The target is a DUF551 domain-containing protein from Enterobacterales.

Target sequence: MSEWIKCSERMPELKQEVLCVNEWGDYEAALYDVGYIPGPPFFATSAGEFHPTHWMPLPEPPEENQG

Starting minibinder sequence: MSERERKLEALRIYIEELKELAEAIMEAEAKGESTEDLKEDAIRAWKMAIDLLAEFVPGVKKYRDYPVHLLSGSPIMSHYQFLKDILEAIQ

Modelled complex:
Amino acid sequence: MSEWIKCSERMPELKQEVLCVNEWGDYEAALYDVGYIPGPPFFATSAGEFHPTHWMPLPEPPEENQG
Amino acid sequence: MSERERKLEALRIYIEELKELAEAIMEAEAKGESTEDLKEDAIRAWKMAIDLLAEFVPGVKKYRDYPVHLLSGSPIMSHYQFLKDILEAIQ
């Protein structure tokens, strides 16, 4: 069973890809990163910033050249 | 059965198919046999699974075009584990 980490308890490391969920039950795959403008890290998606309550590490995507 | 449950069931089927294909590819590789048809089936199953999963986790769409058919069986098993772990987390 996977365990959700509360954003209030611990945030991901920079550049970490995560599975996350907000208070409405919406799930997203996001990158935890800093923006171009100075400020705290945020959960970046193709649709913009996501504001989750919980996250977990996204499994590492397999490498394309493992033959 | 709800539409959500039906989609999750279909997703499980494709994820399991990917596992079976990875196993078959590893067996064929060990015997020196052709894997081309199996790998074509594997990328098809991957894309179907990603399309279904993206209805629940939109951000996984970025993985849809990952070239699964260029992989040997062991990395394809990792693709299976990736999908399985996400499915378990959202249930």

All structures and binding outcomes here are computed predictions, and none has been measured.

The first mutant, with methionine in place of the binder's Phe82 and threonine in place of Ile90, is expected to weaken binding greatly. Both positions lie in helix 4, where Phe82 rests against target Leu58 and Pro59, and Ile90 against target Tyr27. The mutant cannot be placed reliably on the target. Trading a rigid ring for a flexible chain, and a hydrophobic group for a smaller polar one, probably costs nonpolar contact.

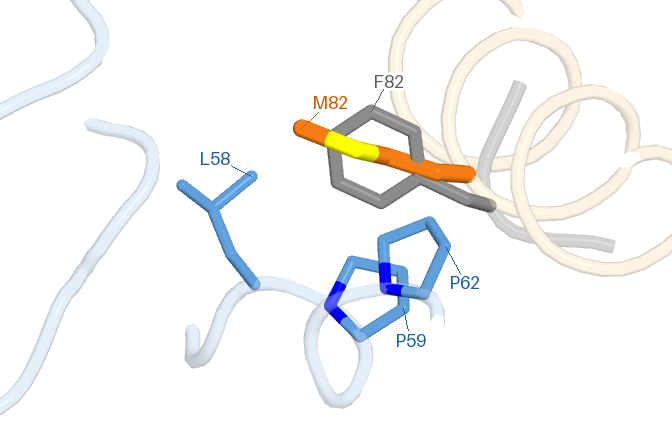
Methionine in place of binder Phe82, with the old side chain gray, the new one orange, and target Leu58, Pro59 and Pro62 blue. Dashes in these pictures mark polar contacts in a single prediction; only those that persist from model to model count as bonds in the text.

If the binder takes on tryptophan in place of Ala89 and leucine in place of Ile90, its engagement with the target will likely be severely impaired. In the starting design, these helix 4 residues touch target Met56 and Tyr27, respectively. No dependable complex emerges after the changes. Tryptophan may be too bulky here, or leucine's different branching may fit poorly.

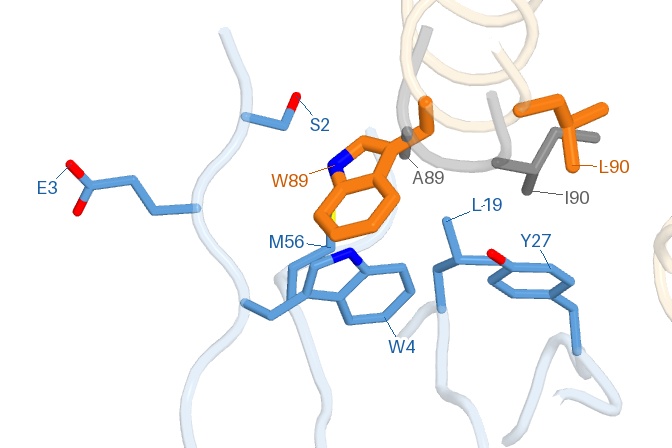
Tryptophan and leucine in place of binder Ala89 and Ile90, overlaid on the earlier design's pose, with target residues including Trp4, Tyr27 and Met56.

Binding-wise, the mutant with alanine in place of both Val57 and Pro75 is predicted to be badly impaired. Val57, in a binder loop, nestles among target Leu19, Tyr27, Glu28 and Ala29, whereas Pro75 in helix 4 only grazes the target. The mutant's placement is uncertain, but trimming the well-surrounded valine seems the likelier cause.

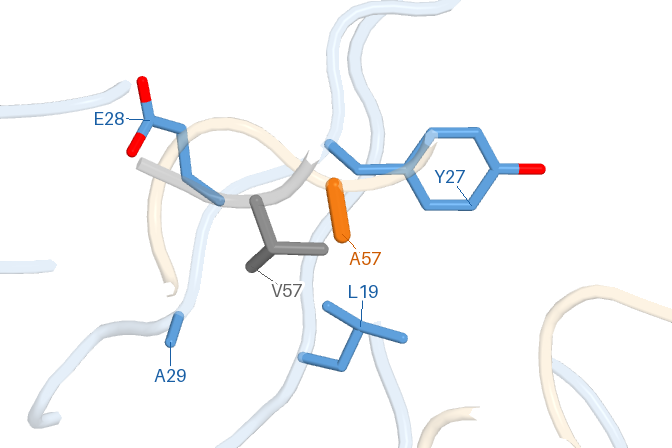
Alanine in place of binder Val57, with target Leu19, Tyr27, Glu28 and Ala29.

Putting isoleucine in place of Pro58 and proline in place of Asp85 is roughly neutral for predicted affinity. In helix 3, binder Ile58 still touches target Glu28 and adds backbone hydrogen bonds with target Tyr27 and Ala29; unlike proline, it has an amide hydrogen to donate. Binder Pro85 stays against target Pro59 and gains a backbone hydrogen bond to target Ser2. However, binder Gly59 loses its bond to target Glu28, and binder Val57 leaves target Ala29, so gains and losses may cancel. The starting sequence remains the working design.

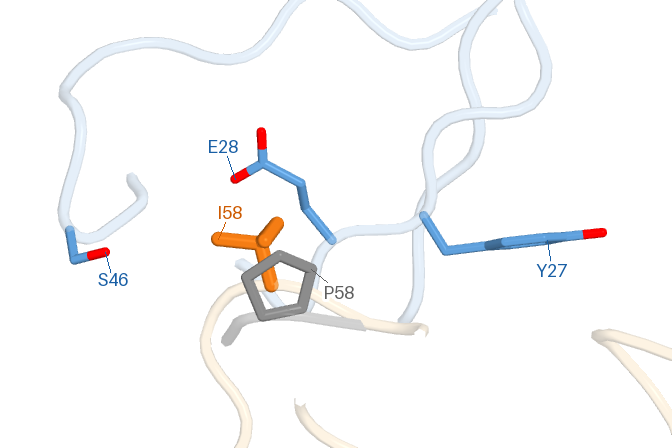
Isoleucine in place of binder Pro58, with target Tyr27, Glu28 and Ser46.

The mutant with arginine in place of Tyr66 and glutamine in place of Ser78 is classed as affinity-enhancing in the predictions. Arg66, in a binder loop, keeps the tyrosine's hydrogen bond to the backbone of target Pro62. Binder Gln78 gives up the serine's contact with that proline and only brushes target Glu63, while binder Trp46 and Phe82 now meet the proline. A positive charge plausibly suits this glutamate-rich target loop, though neither change is tested alone. Both enter the working design.

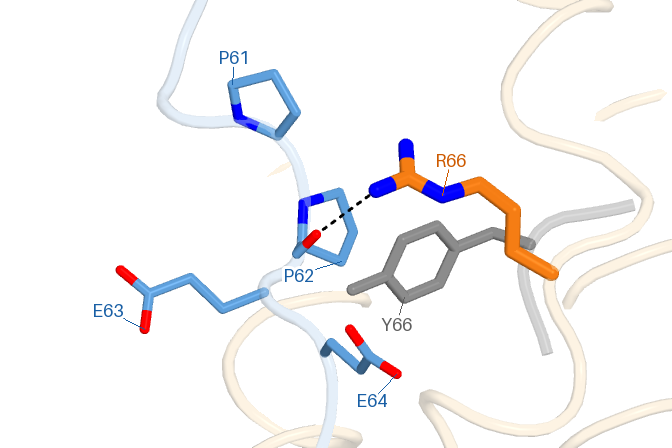
Arginine in place of binder Tyr66, with target Pro61, Pro62, Glu63 and Glu64.

Leucine in place of Phe56 is expected to improve binding greatly. This position in binder helix 2 makes only glancing contact with target Tyr27, before and after, so its own contacts do not explain the gain. Elsewhere, binder Ile86 now reaches target Leu19, suggesting that the smaller side chain lets nearby hydrophobic surfaces settle together. Leu56 is carried forward.

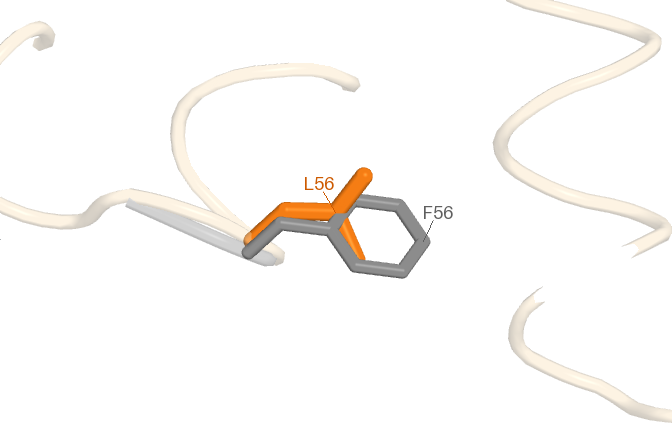
Leucine in place of binder Phe56, with no target residue near enough to draw.

If the binder takes on serine in place of Leu56 and asparagine in place of Asp85, its engagement will likely be far poorer. Leu56 skims target Tyr27 and Asp85 lies against target Pro59, but the mutant has no trustworthy bound arrangement. Serine may be too small and polar to support the local packing, although the lost charge at binder position 85 could also matter.

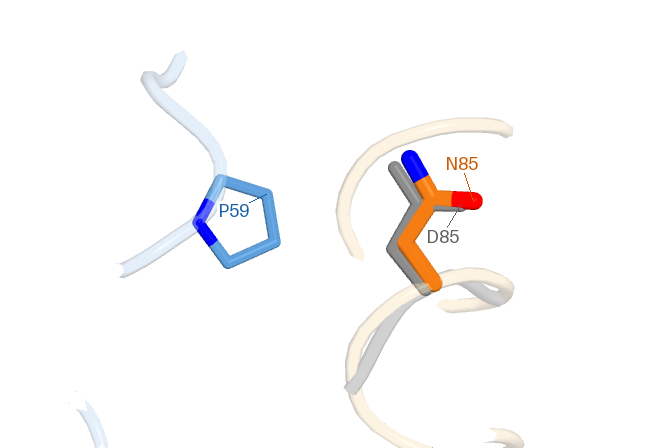
Asparagine in place of binder Asp85, with target Pro59.

For binding, the mutant with isoleucine in place of Phe82 is predicted to be much worse. The phenylalanine ring lies along the whole target stretch from Leu58 to Pro62, whereas isoleucine reaches only Pro61. Binder Tyr63 also loses its hold on target Glu17 and Leu58, and a new salt bridge from binder Arg66 to target Glu60 does not compensate. Hydrophobic character alone appears insufficient here.

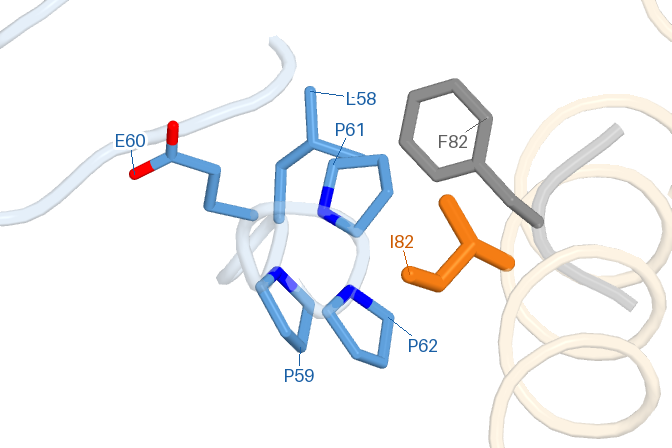
Isoleucine in place of binder Phe82, with target Leu58 through Pro62.

Introducing asparagine in place of Arg66 and valine in place of Phe82 leaves predicted affinity about the same. Asparagine loses the arginine's hydrogen bond to target Pro62 and its salt bridge with target Glu64. Valine covers target Pro59 through Pro61, while binder Trp46, Leu71 and Gln78 pick up contacts along the same loop. This repacking may offset the losses, so the ring is apparently dispensable in some settings. Neither change is kept.

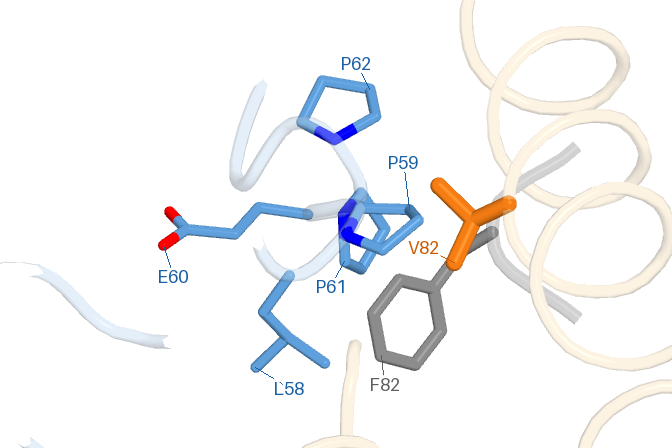
Valine in place of binder Phe82, with target Leu58 through Pro62.

The mutant with valine in place of Trp46 and arginine in place of Lys62 is computed to be strongly affinity-reducing. Trp46, in binder helix 2, lightly touches target Pro62, and valine makes no lasting contact. In helix 3, Arg62 preserves the lysine's salt bridge with target Glu17. The damage may be indirect, since binder Arg66 loses its salt bridge with target Glu64 and binder Ile86 parts from target Leu19.

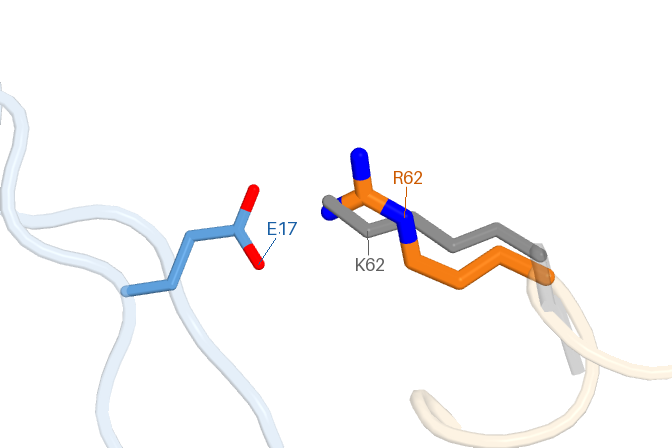
Arginine in place of binder Lys62, with target Glu17.

Histidine in place of Leu70, together with alanine in place of Asp85, is expected to weaken binding sharply. Binder loop position 70 has no stable target contact in either form, and Ala85 still meets target Pro59. Binder Phe82 loses target Glu60, while binder Ile86 gains target Leu58. These small shifts do not account for so large a drop.

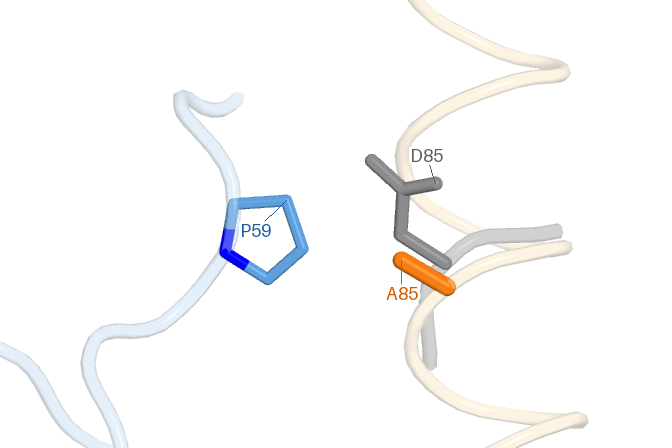
Alanine in place of binder Asp85, with target Pro59.

With arginine in place of Lys62 and histidine in place of Ile86, the binder's engagement will likely be heavily impaired. In the working design, Lys62 pairs with target Glu17, and Ile86 in helix 4 sits against target Leu19 and Pro59. The mutant yields no convincing complex. A polar ring would suit that nonpolar patch poorly, but Arg62 also appears in an earlier unfavorable mutant and may share the blame.

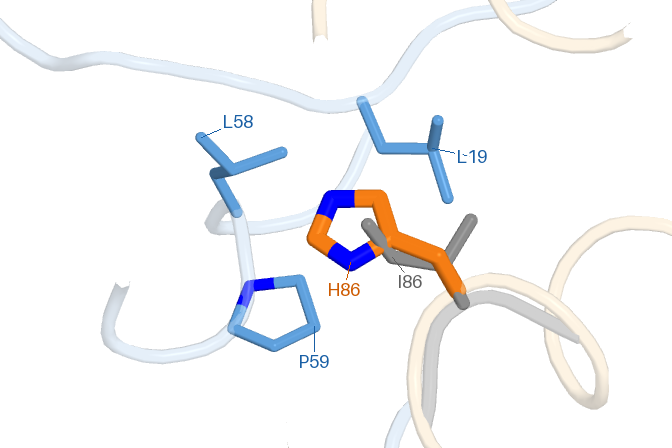
Histidine in place of binder Ile86, overlaid on the earlier design's pose, with target Leu19, Leu58 and Pro59.

Binding-wise, the mutant with glutamine in place of Arg66 and alanine in place of Asp85 is modelled as far weaker. Neutral glutamine gives up the salt bridge with target Glu64 and the hydrogen bond to the backbone of target Pro62, while alanine stays against target Pro59. Losing those polar links may hurt, yet the Asn66 mutant tolerates their loss, and both mutants carrying Ala85 fare badly.

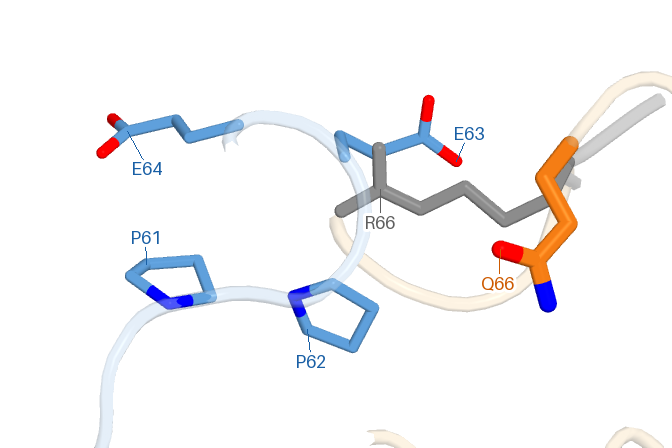
Glutamine in place of binder Arg66, with target Pro61 through Glu64.

Putting glycine in place of Pro75 and phenylalanine in place of Asp85 enhances predicted affinity. Binder position 75 has no persistent target contact either way. Where the aspartate meets only target Pro59, the new ring also spreads over target Ser2, Met56 and Leu58. Covering this largely nonpolar patch is a plausible source of the gain, though glycine may contribute. Binder Tyr63 meanwhile switches its hydrogen bond from target Glu17 to Glu60, and binder Arg66 bonds to the backbone of target Pro61. Both changes join the working design.

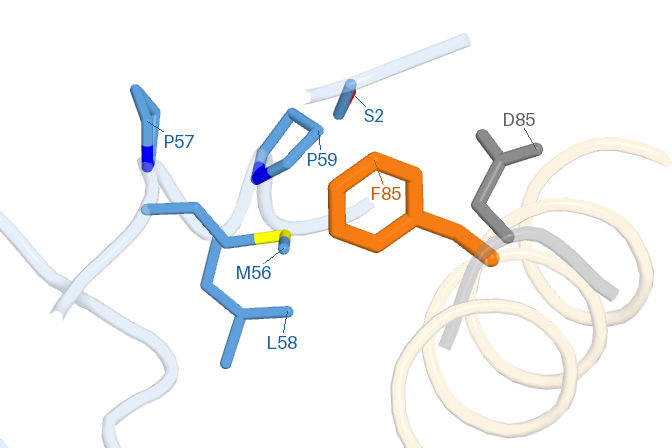
Phenylalanine in place of binder Asp85, with target Ser2 and Met56 through Pro59.

Isoleucine in place of Arg66 is expected to weaken binding severely. In the working design, the arginine bonds to the backbone of target Pro61 and forms a salt bridge with target Glu63. Isoleucine's side chain can do neither and keeps no regular contact with the target. As a lone change, this supports the value of a long, positive hydrogen-bond donor beside the acidic loop.

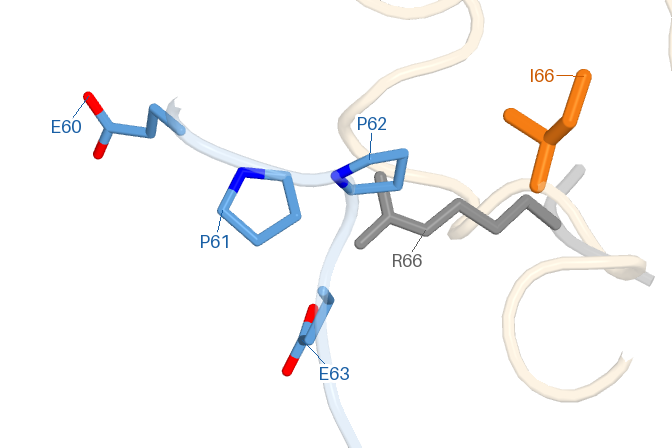
Isoleucine in place of binder Arg66, with target Glu60 through Glu63.

If the binder takes on threonine in place of Leu71, its engagement will likely be impaired. This loop leucine leans on target Glu64, which the shorter threonine scarcely reaches. Binder Arg66 also loses its bond to target Pro61, and binder Tyr63 swings from target Glu60 back to Glu17. Leucine's reach may help hold the target loop in position.

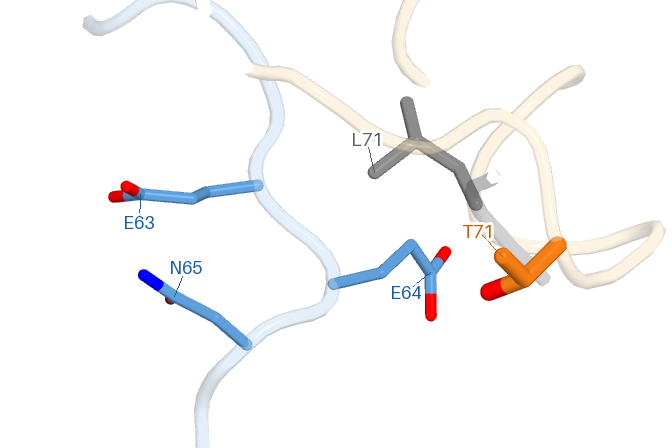
Threonine in place of binder Leu71, with target Glu63, Glu64 and Asn65.

In binding terms, the mutant with glycine in place of Pro58 and glutamate in place of Lys62 is predicted to be far worse. The original helix 3 residues touch target Glu28 and pair with target Glu17, respectively, and the mutant cannot be positioned with confidence. Reversing the charge probably turns attraction into repulsion, while glycine removes a contact surface and may loosen the helix.

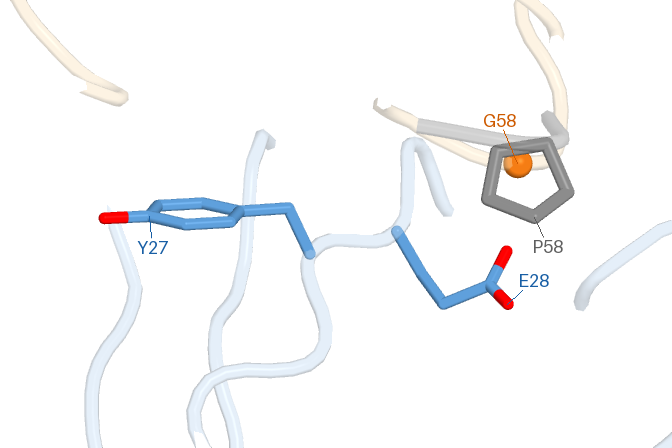
Glycine in place of binder Pro58, with target Tyr27 and Glu28.

Introducing isoleucine in place of Val57 and serine in place of Gln78 reduces predicted affinity. The larger Ile57 keeps target Tyr27, Glu28 and Ala29 and adds target Leu19, but binder Ile86 loses that same leucine, so the two may compete for space. Serine gives up the glutamine's contact with target Pro62 and only grazes target Pro61. Neither change is kept.

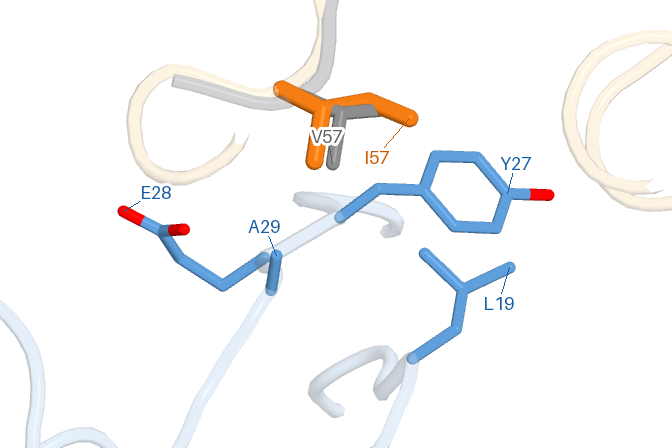
Isoleucine in place of binder Val57, with target Leu19, Tyr27, Glu28 and Ala29.

The best design overall carries leucine in place of Phe56, arginine in place of Tyr66, glycine in place of Pro75, glutamine in place of Ser78 and phenylalanine in place of Asp85. It is predicted to bind far better than the start, and its interface is modelled with confidence.

Final sequence: MSERERKLEALRIYIEELKELAEAIMEAEAKGESTEDLKEDAIRAWKMAIDLLAELVPGVKKYRDRPVHLLSGSGIMQHYQFLKFILEAIQ

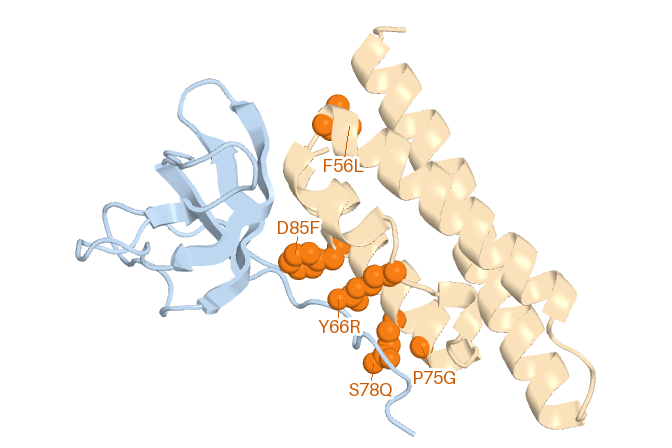
The final complex, with the target pale blue, the binder pale orange and the side chains that differ from the start as orange spheres.

Against this target, the predictions favor broad hydrophobic cover from binder helix 4. Phe82 lies along target Leu58 through Pro61, Phe85 covers the patch around target Met56 and Pro59, and Ile86 meets target Leu19 and Leu58. A small Ala89 and an aliphatic Ile90 complete that face. Beside target Tyr27 through Ala29, the favored binder residues are leucine at 56, then compact Val57, Pro58 and Gly59.

For the target's acidic residues, the predictions favor positive partners: binder Lys62 for target Glu17, and binder Arg66 for target Glu63 and the nearby backbone. Along the same target loop, binder Tyr63 and Ser72 supply hydrogen bonds, while binder Leu71 and Gln78 add close contact.

As single changes, isoleucine at binder position 66 or 82 and threonine at 71 are predicted liabilities. On the less certain evidence of paired changes, the predictions also discourage polar residues at 56, 86 or 90, alanine at 57 or 85, a bulky ring at 89, and a negative charge at 62.